Target, a Micromonospora hemerythrin HHE cation binding domain-containing protein: MVTHPIQQPTTVLRRALAAPGPGWREQLIVQLGPVRRGFTEHVRVTEGPSGRYAAVLRTAPRLHRGVHLLVGEHTAIVGALAALQHAAGLASVSAEELREQTGNLLRALDRHRRRGADLLWEAYQADLGGED

Starting minibinder: SDEEEDEARNVRLYKKIVFYMKLFVEEAADADAETFKDMIENEKKDFEDILAEMRGNPEFKKQHKEMVDYFLKEMRLALKAKEAEEAA

Backbone model:
């Protein structure tokens, strides 16, 4: 894997949130395409047939509920990104409202990243001393 | 005993720190400098949370905090090298 798919969307959104000033809304709109593509790649590399979640379930079938939860989070974040992009295009939505929605999405992305790392830890903790 | 449980807990938390370090290195390999900088700060927070869960044996906790600080220092040096490369 060339880059971490979820870190780049998070970094881009954090930069957008931290850079107030004229044109903030337009900058958010420009960045949401790449952000959404980055998260779609995260979904593919985790949920795909040769993806990370399939590997977890082969190693640790007991974690199926944890995988299911993370897949549900994928759906929620995809929806939140679509909603943010739609809201950003509406003149009636204030910059303050967009900043709040962006912040909520950042927190969801950070939490999702951590839960994904915890899932991997739970799957592989018995083998870590022997494999790297 | 409570001491044996604390020791086992601390060892599991140490192994989790090492796992997160390995995952960080794998996931950061092709990150641009701005993304890499964010990843360092996110991992710092994750490591601080893990260290805070350690109980008893303050020397063990201190030793592993020093290991974390050393890793983060090395990653910040790598960040500076990456920033210089991108500026050229």
């Amino acid at each position: 894997m060339v880059t971490h798919p979820i870190q780049q969307p998070t970094t881009v959104l954090r930069r957008a949130l931290a850079a107030p000033g004229p044109g903030w809304r337009e900058q958010l709109i420009v960045q949401l395409g790449p952000v959404r593509r980055g998260f779609t790649e995260h979904v593919r590399v985790t949920e795909g047939p040769s993806g990370r979640y399939a590997a977890v379930l082969r190693t640790a079938p007991r974690l199926h509920r944890g995988v299911h939860l993370l897949v549900g989070e994928h759906t929620a974040i995809v929806g939140a990104l679509a909603a943010l992009q739609h809201a950003a295009g509406l003149a009636s939505v204030s910059a303050e409202e967009l900043r709040e929605q962006t912040g909520n999405l950042l927190r969801a992305l950070d939490r999702h990243r951590r839960r994904g790392a915890d899932l991997l830890w739970e799957a592989y903790q018995a083998d870590l001393g022997g494999e790297d | 005993s409570d001491e044996e449980e604390d020791e086992a807990r601390n060892v599991r938390l140490y192994k989790k720190i090492v796992f997160y370090m390995k995952l960080f290195v794998e996931e950061a390999a092709d990150a641009d400098a701005e993304t890499f900088k964010d990843m360092i700060e996110n991992e710092k927070k994750d490591f601080e949370d893990i260290l805070a869960e350690m109980r008893g044996n303050p020397e063990f906790k201190k030793q592993h905090k020093e290991m974390v600080d050393y890793f983060l220092k090395e990653m910040r040096l790598a960040l500076k090298a990456k920033e210089a490369e991108e500026a050229a």

The site is mostly helical. Binder helix 1 lies against target A117, D118, L120 and W121, while helix 2 meets Q7, T11 and arginines R14, R15, R113 and R114. Nothing here is measured: every structure and outcome is a prediction.

Each design mutates binder residues in the incumbent, the best design so far, and is compared with it.

## Design 1

Should I prioritize K16R, D38E and N42D?

Prediction: No, binding falls sharply. In the incumbent, K16 pairs with target D118, D38 engages T11 and R14, and N42 hydrogen-bonds to Q7. The variant has no reliable pose, so the cause is unresolved.

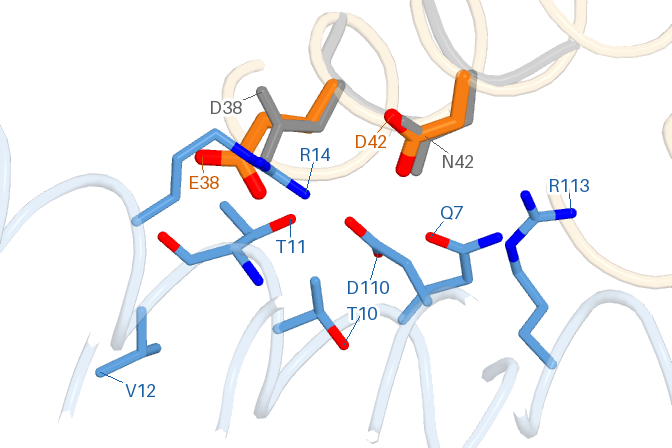
D38E and N42D overlaid on the incumbent's pose near target Q7, T11 and R14, with old side chains gray, new ones orange and target residues blue. The close-ups each come from a single predicted structure, whose polar contacts are dashed; the text follows the consensus of the predictions, so the two can differ.

## Design 2

Any binding benefit from Y20K and D38E?

Prediction: None, they are a major liability. The model cannot place this variant confidently. Lysine removes the ring that rests on target A117 and hydrogen-bonds to D118, though D38E may share the blame.

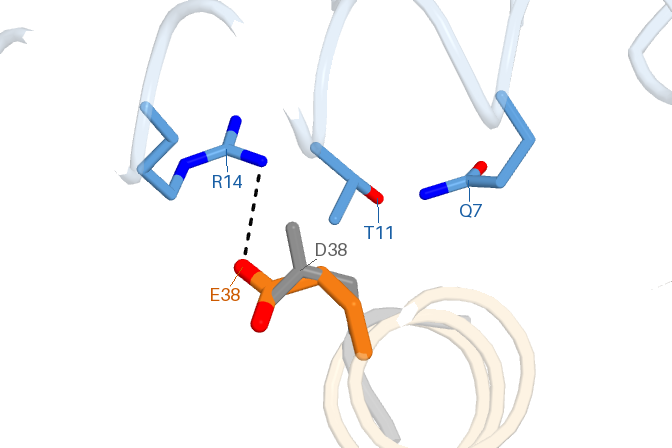
D38E with target Q7, T11 and R14.

## Design 3

Is the R12L, N42M variant a weaker or stronger partner?

Prediction: Stronger, it appears. Where arginine grazed target W121, leucine settles against it and Q125. M42 trades the Q7 hydrogen bond for light contact with R14, D110 and R113, and binder F19 gains Y124. Added nonpolar contact may help. Both mutations carry forward.

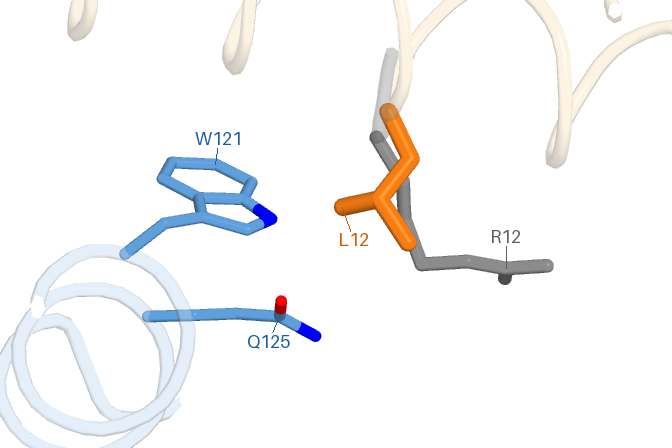
R12L with target W121 and Q125.

## Design 4

Does the L12N, D30N, E34D variant show enhanced affinity?

Prediction: No, diminished. Polar N12 only brushes target W121 and Q125. The shorter D34 keeps the R15 salt bridge but loses its packing, and loop position 30 stays peripheral. Looser packing is a plausible cause.

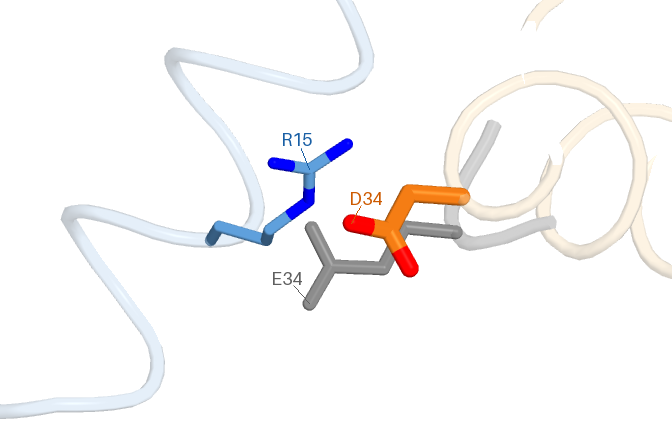
E34D with target R15.

## Design 5

Should I prioritize L12R, E34N and E43Y?

Prediction: Yes, binding rises greatly. The restored R12 lies against target W121. N34 swaps the R15 salt bridge for a hydrogen bond, and Y43 gives up one with R113, only skimming it and Q7. Binder Y20 gains contact with R114. No mutation earns sole credit, and all carry forward.

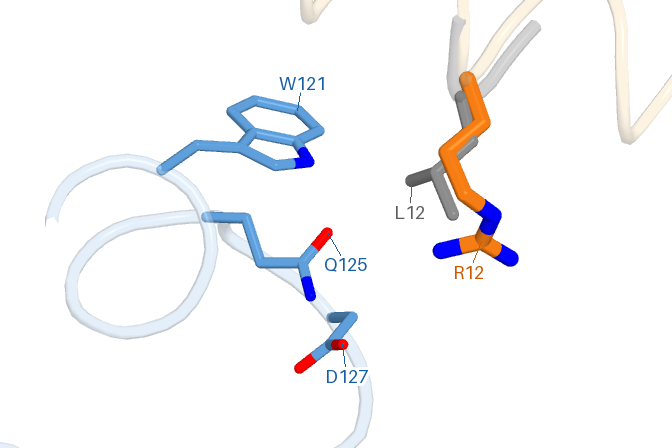
L12R with target W121, Q125 and D127.

## Design 6

Any binding benefit from N34E, E41K and Y43E?

Prediction: None, they are a severe liability. E34 regains its salt bridge to target R15, E43 scarcely reaches R113, and binder Y20 loses R114. Position 41 has no lasting contact either way. Even beside arginines, acids are apparently not always preferable.

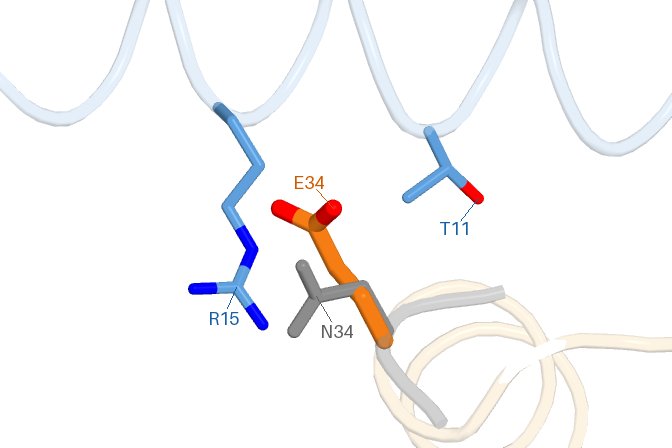
N34E with target T11 and R15.

## Design 7

Is the R12N, F19A, D46E variant a weaker or stronger partner?

Prediction: Much weaker, with no dependable pose. Alanine removes the ring covering target L120 and W121, a likely cost. However, R12's contact with W121 and D46's bridges to R113 and R114 are also at stake.

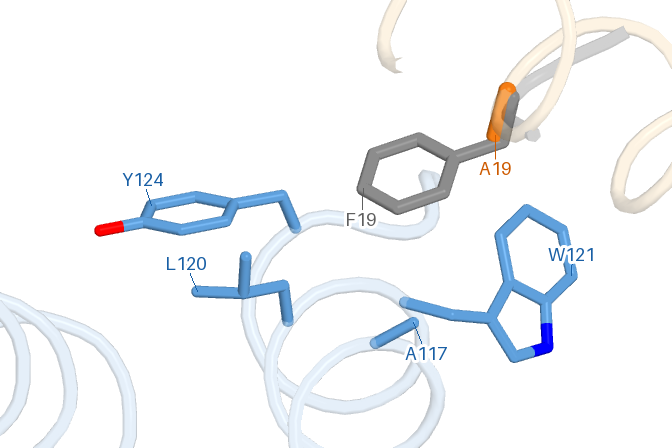
F19A overlaid on the incumbent's pose near target L120 and W121.

## Design 8

Does the R12K, K15P, Y43L variant show enhanced affinity?

Prediction: No, diminished. K12 meets target W121 more lightly than arginine, and L43 loses tyrosine's faint contacts. P15 still touches W121, but proline lacks a backbone hydrogen-bond donor and may strain helix 1.

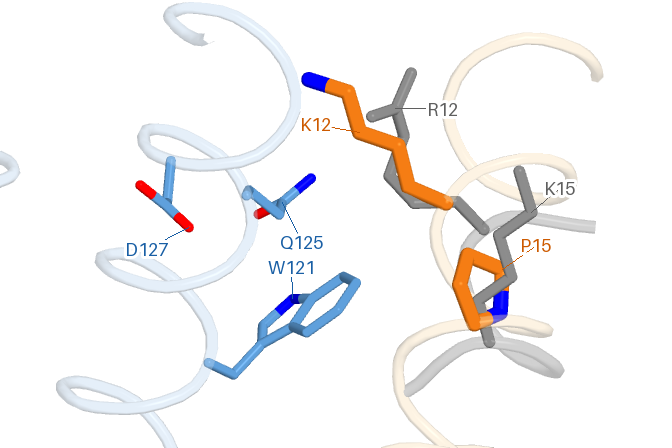
R12K and K15P with target W121 and Q125.

## Design 9

Should I prioritize Y14R, I50Q and H64T?

Prediction: Yes, binding rises. None of the new residues steadily touches the target, and Q50 drops isoleucine's slight contact with R114. Binder K16 moves away from R114's like charge, but Y20 loses R114 too, so contacts offer no clear explanation. All three carry forward.

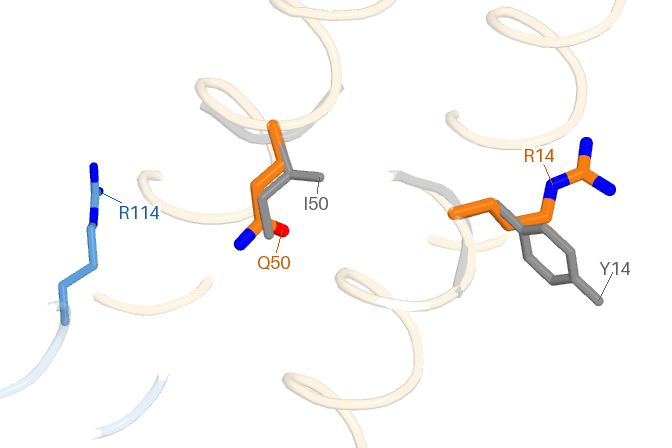
I50Q and Y14R with target R114.

## Design 10

Any binding benefit from R12M, F19L and Y43F?

Prediction: None, they do great harm, and the pose becomes uncertain. Methionine cannot replace R12's salt bridge, now present with target E122. Leucine offers L120 and W121 less surface than F19, and F43 lacks tyrosine's hydroxyl.

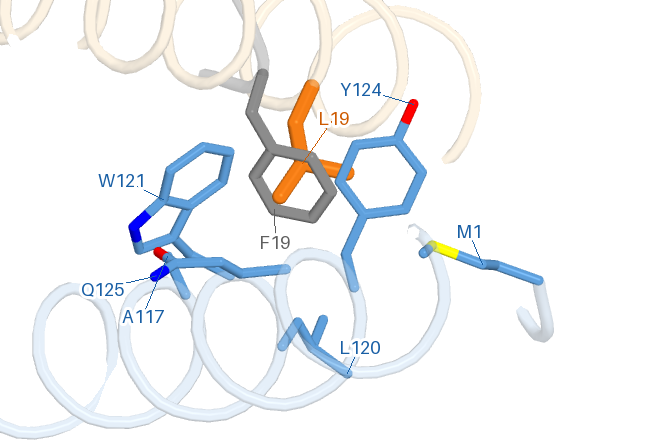
F19L with target L120 and W121.

## Design 11

Is the F19L, Y43T, D49N variant a weaker or stronger partner?

Prediction: Far weaker, with no trustworthy placement. D49N removes the charge that pairs with target R114, and Y43T removes a ring. F19L recurs, suggesting that hydrophobicity alone is insufficient there, though it is never tested singly.

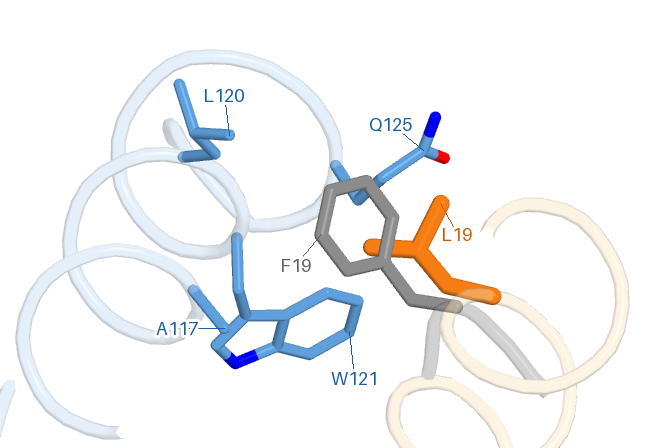
F19L overlaid on the incumbent's pose near target L120 and W121.

## Design 12

Does the K15G, N34E, D38E variant show enhanced affinity?

Prediction: No, diminished. Glycine gives up most of K15's contact with target W121, and E34 loses the hydrogen bond to R15. The longer E38 keeps T11 but misses the R14 salt bridge. A new bridge from binder D32 to R15 apparently cannot compensate.

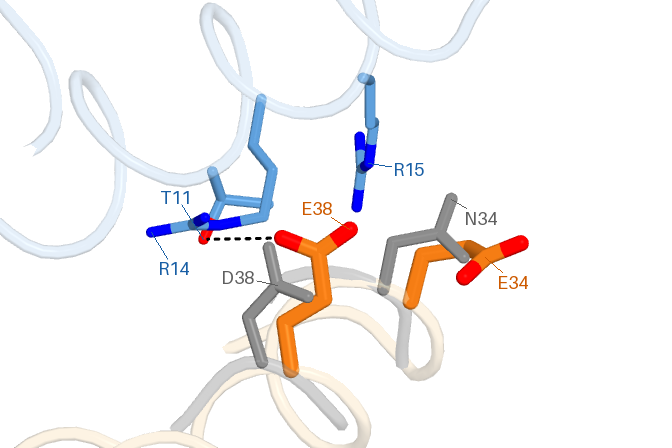
D38E and N34E with target T11, R14 and R15.

## Design 13

Should I prioritize K22Y, N34H and D46S?

Prediction: No, binding falls steeply, and no convincing pose emerges. K22 has no stable target contact to lose, but histidine may disturb N34's fit against target R15. Serine cannot reproduce D46's salt bridges to R113 and R114.

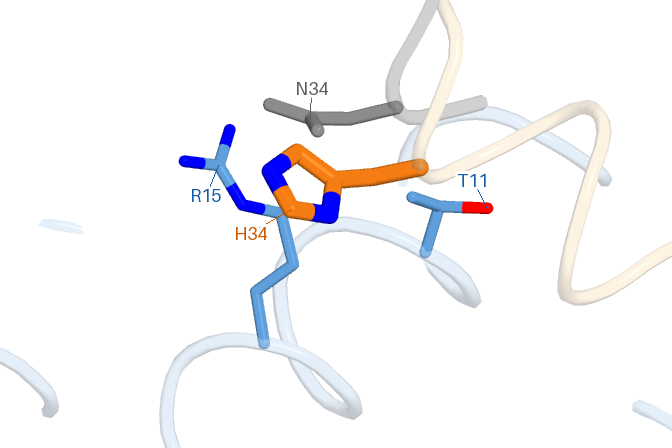
N34H with target T11 and R15.

## Design 14

Any binding benefit from Y20L, N34D and M42F?

Prediction: None, they are a heavy liability. D34 forms a salt bridge with target R15, and F42 presses on T10 and R14 where methionine only grazed. But L20 loses the D118 hydrogen bond and most contact with A117, which may outweigh those gains.

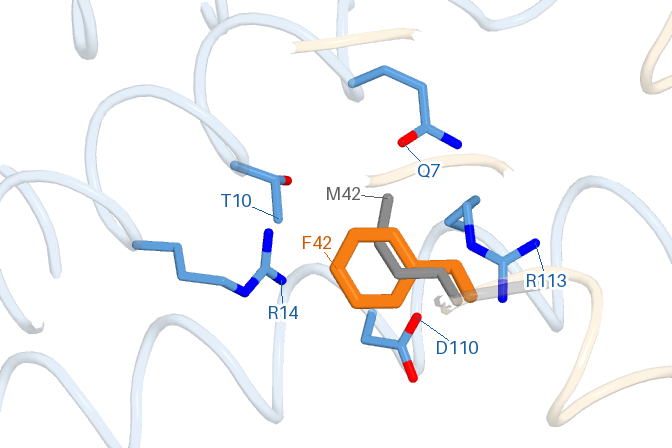
M42F with target T10, R14 and R113.

## Design 15

Is the K15R, F19R, K22E variant a weaker or stronger partner?

Prediction: Much weaker, and its position is unresolved. F19R puts a charge where a ring covered target L120 and W121, probably a poor match. K15R also alters a W121 contact, while K22 makes no steady contact in the incumbent.

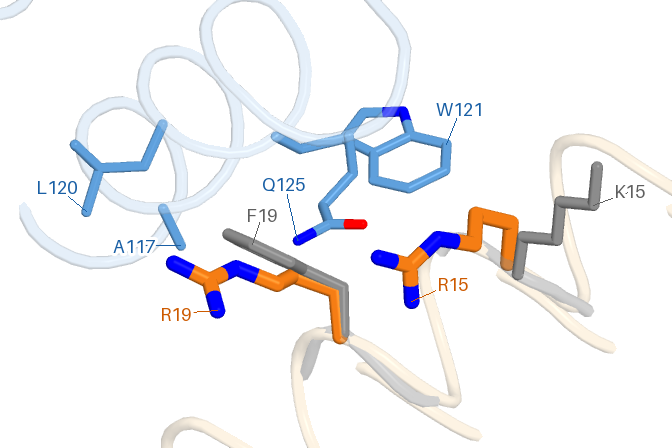
K15R and F19R overlaid on the incumbent's pose near target L120 and W121.

## Design 16

Does the D38Y, K45Y variant show enhanced affinity?

Prediction: No, diminished. Y38 rests on target T11 and R14 and hydrogen-bonds to R14, but sacrifices aspartate's R14 salt bridge and T11 hydrogen bond. Y45 loses lysine's slight touch on R114. Bulk seems a poor substitute for those polar contacts.

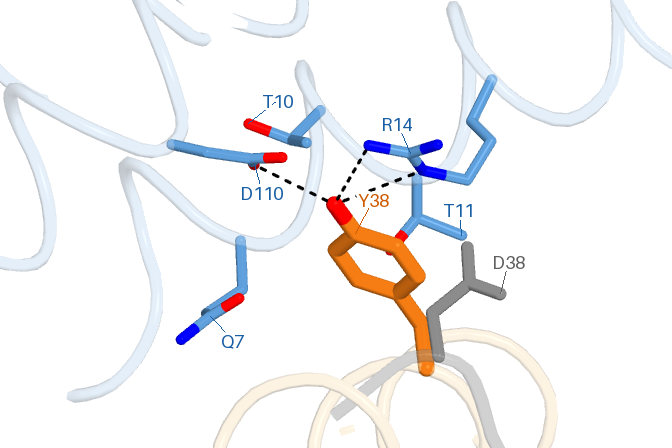
D38Y with target T11 and R14.

## What the target wants

Design 9 is the overall best, carrying Y14R, E34N, N42M, E43Y, I50Q and H64T. It is predicted to bind far better than the start, with a confidently modelled interface.

Final sequence: SDEEEDEARNVRLRKKIVFYMKLFVEEAADADANTFKDMIEMYKKDFEDQLAEMRGNPEFKKQTKEMVDYFLKEMRLALKAKEAEEAA

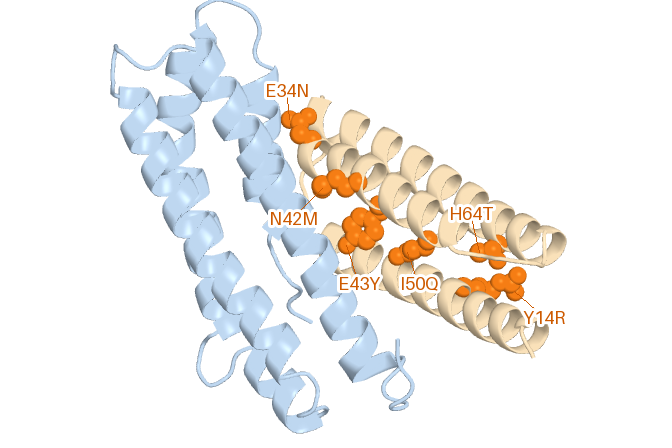
The final complex, target pale blue and binder pale orange, with side chains that differ from the start as orange spheres.

On helix 1, the predictions favor aromatic F19 against target L120 and W121, and Y20 for both packing on A117 and hydrogen bonding to D118. Long, basic R12, K15 and K16 flank W121, with R12 pairing with E122 and K16 with D118.

On helix 2, they favor aspartates at 38, 46 and 49, facing target R14, R113 and R114. Neutral N34 against R15, together with Y43, is preferred to glutamates at both positions. Binder T35 and M39 pack against Q7, and E27 on helix 1 hydrogen-bonds to it.

The predictions argue against replacing either ring at 19 or 20, changing those aspartates, or putting proline or glycine at 15. Because every design combines mutations, each single-position preference remains an inference.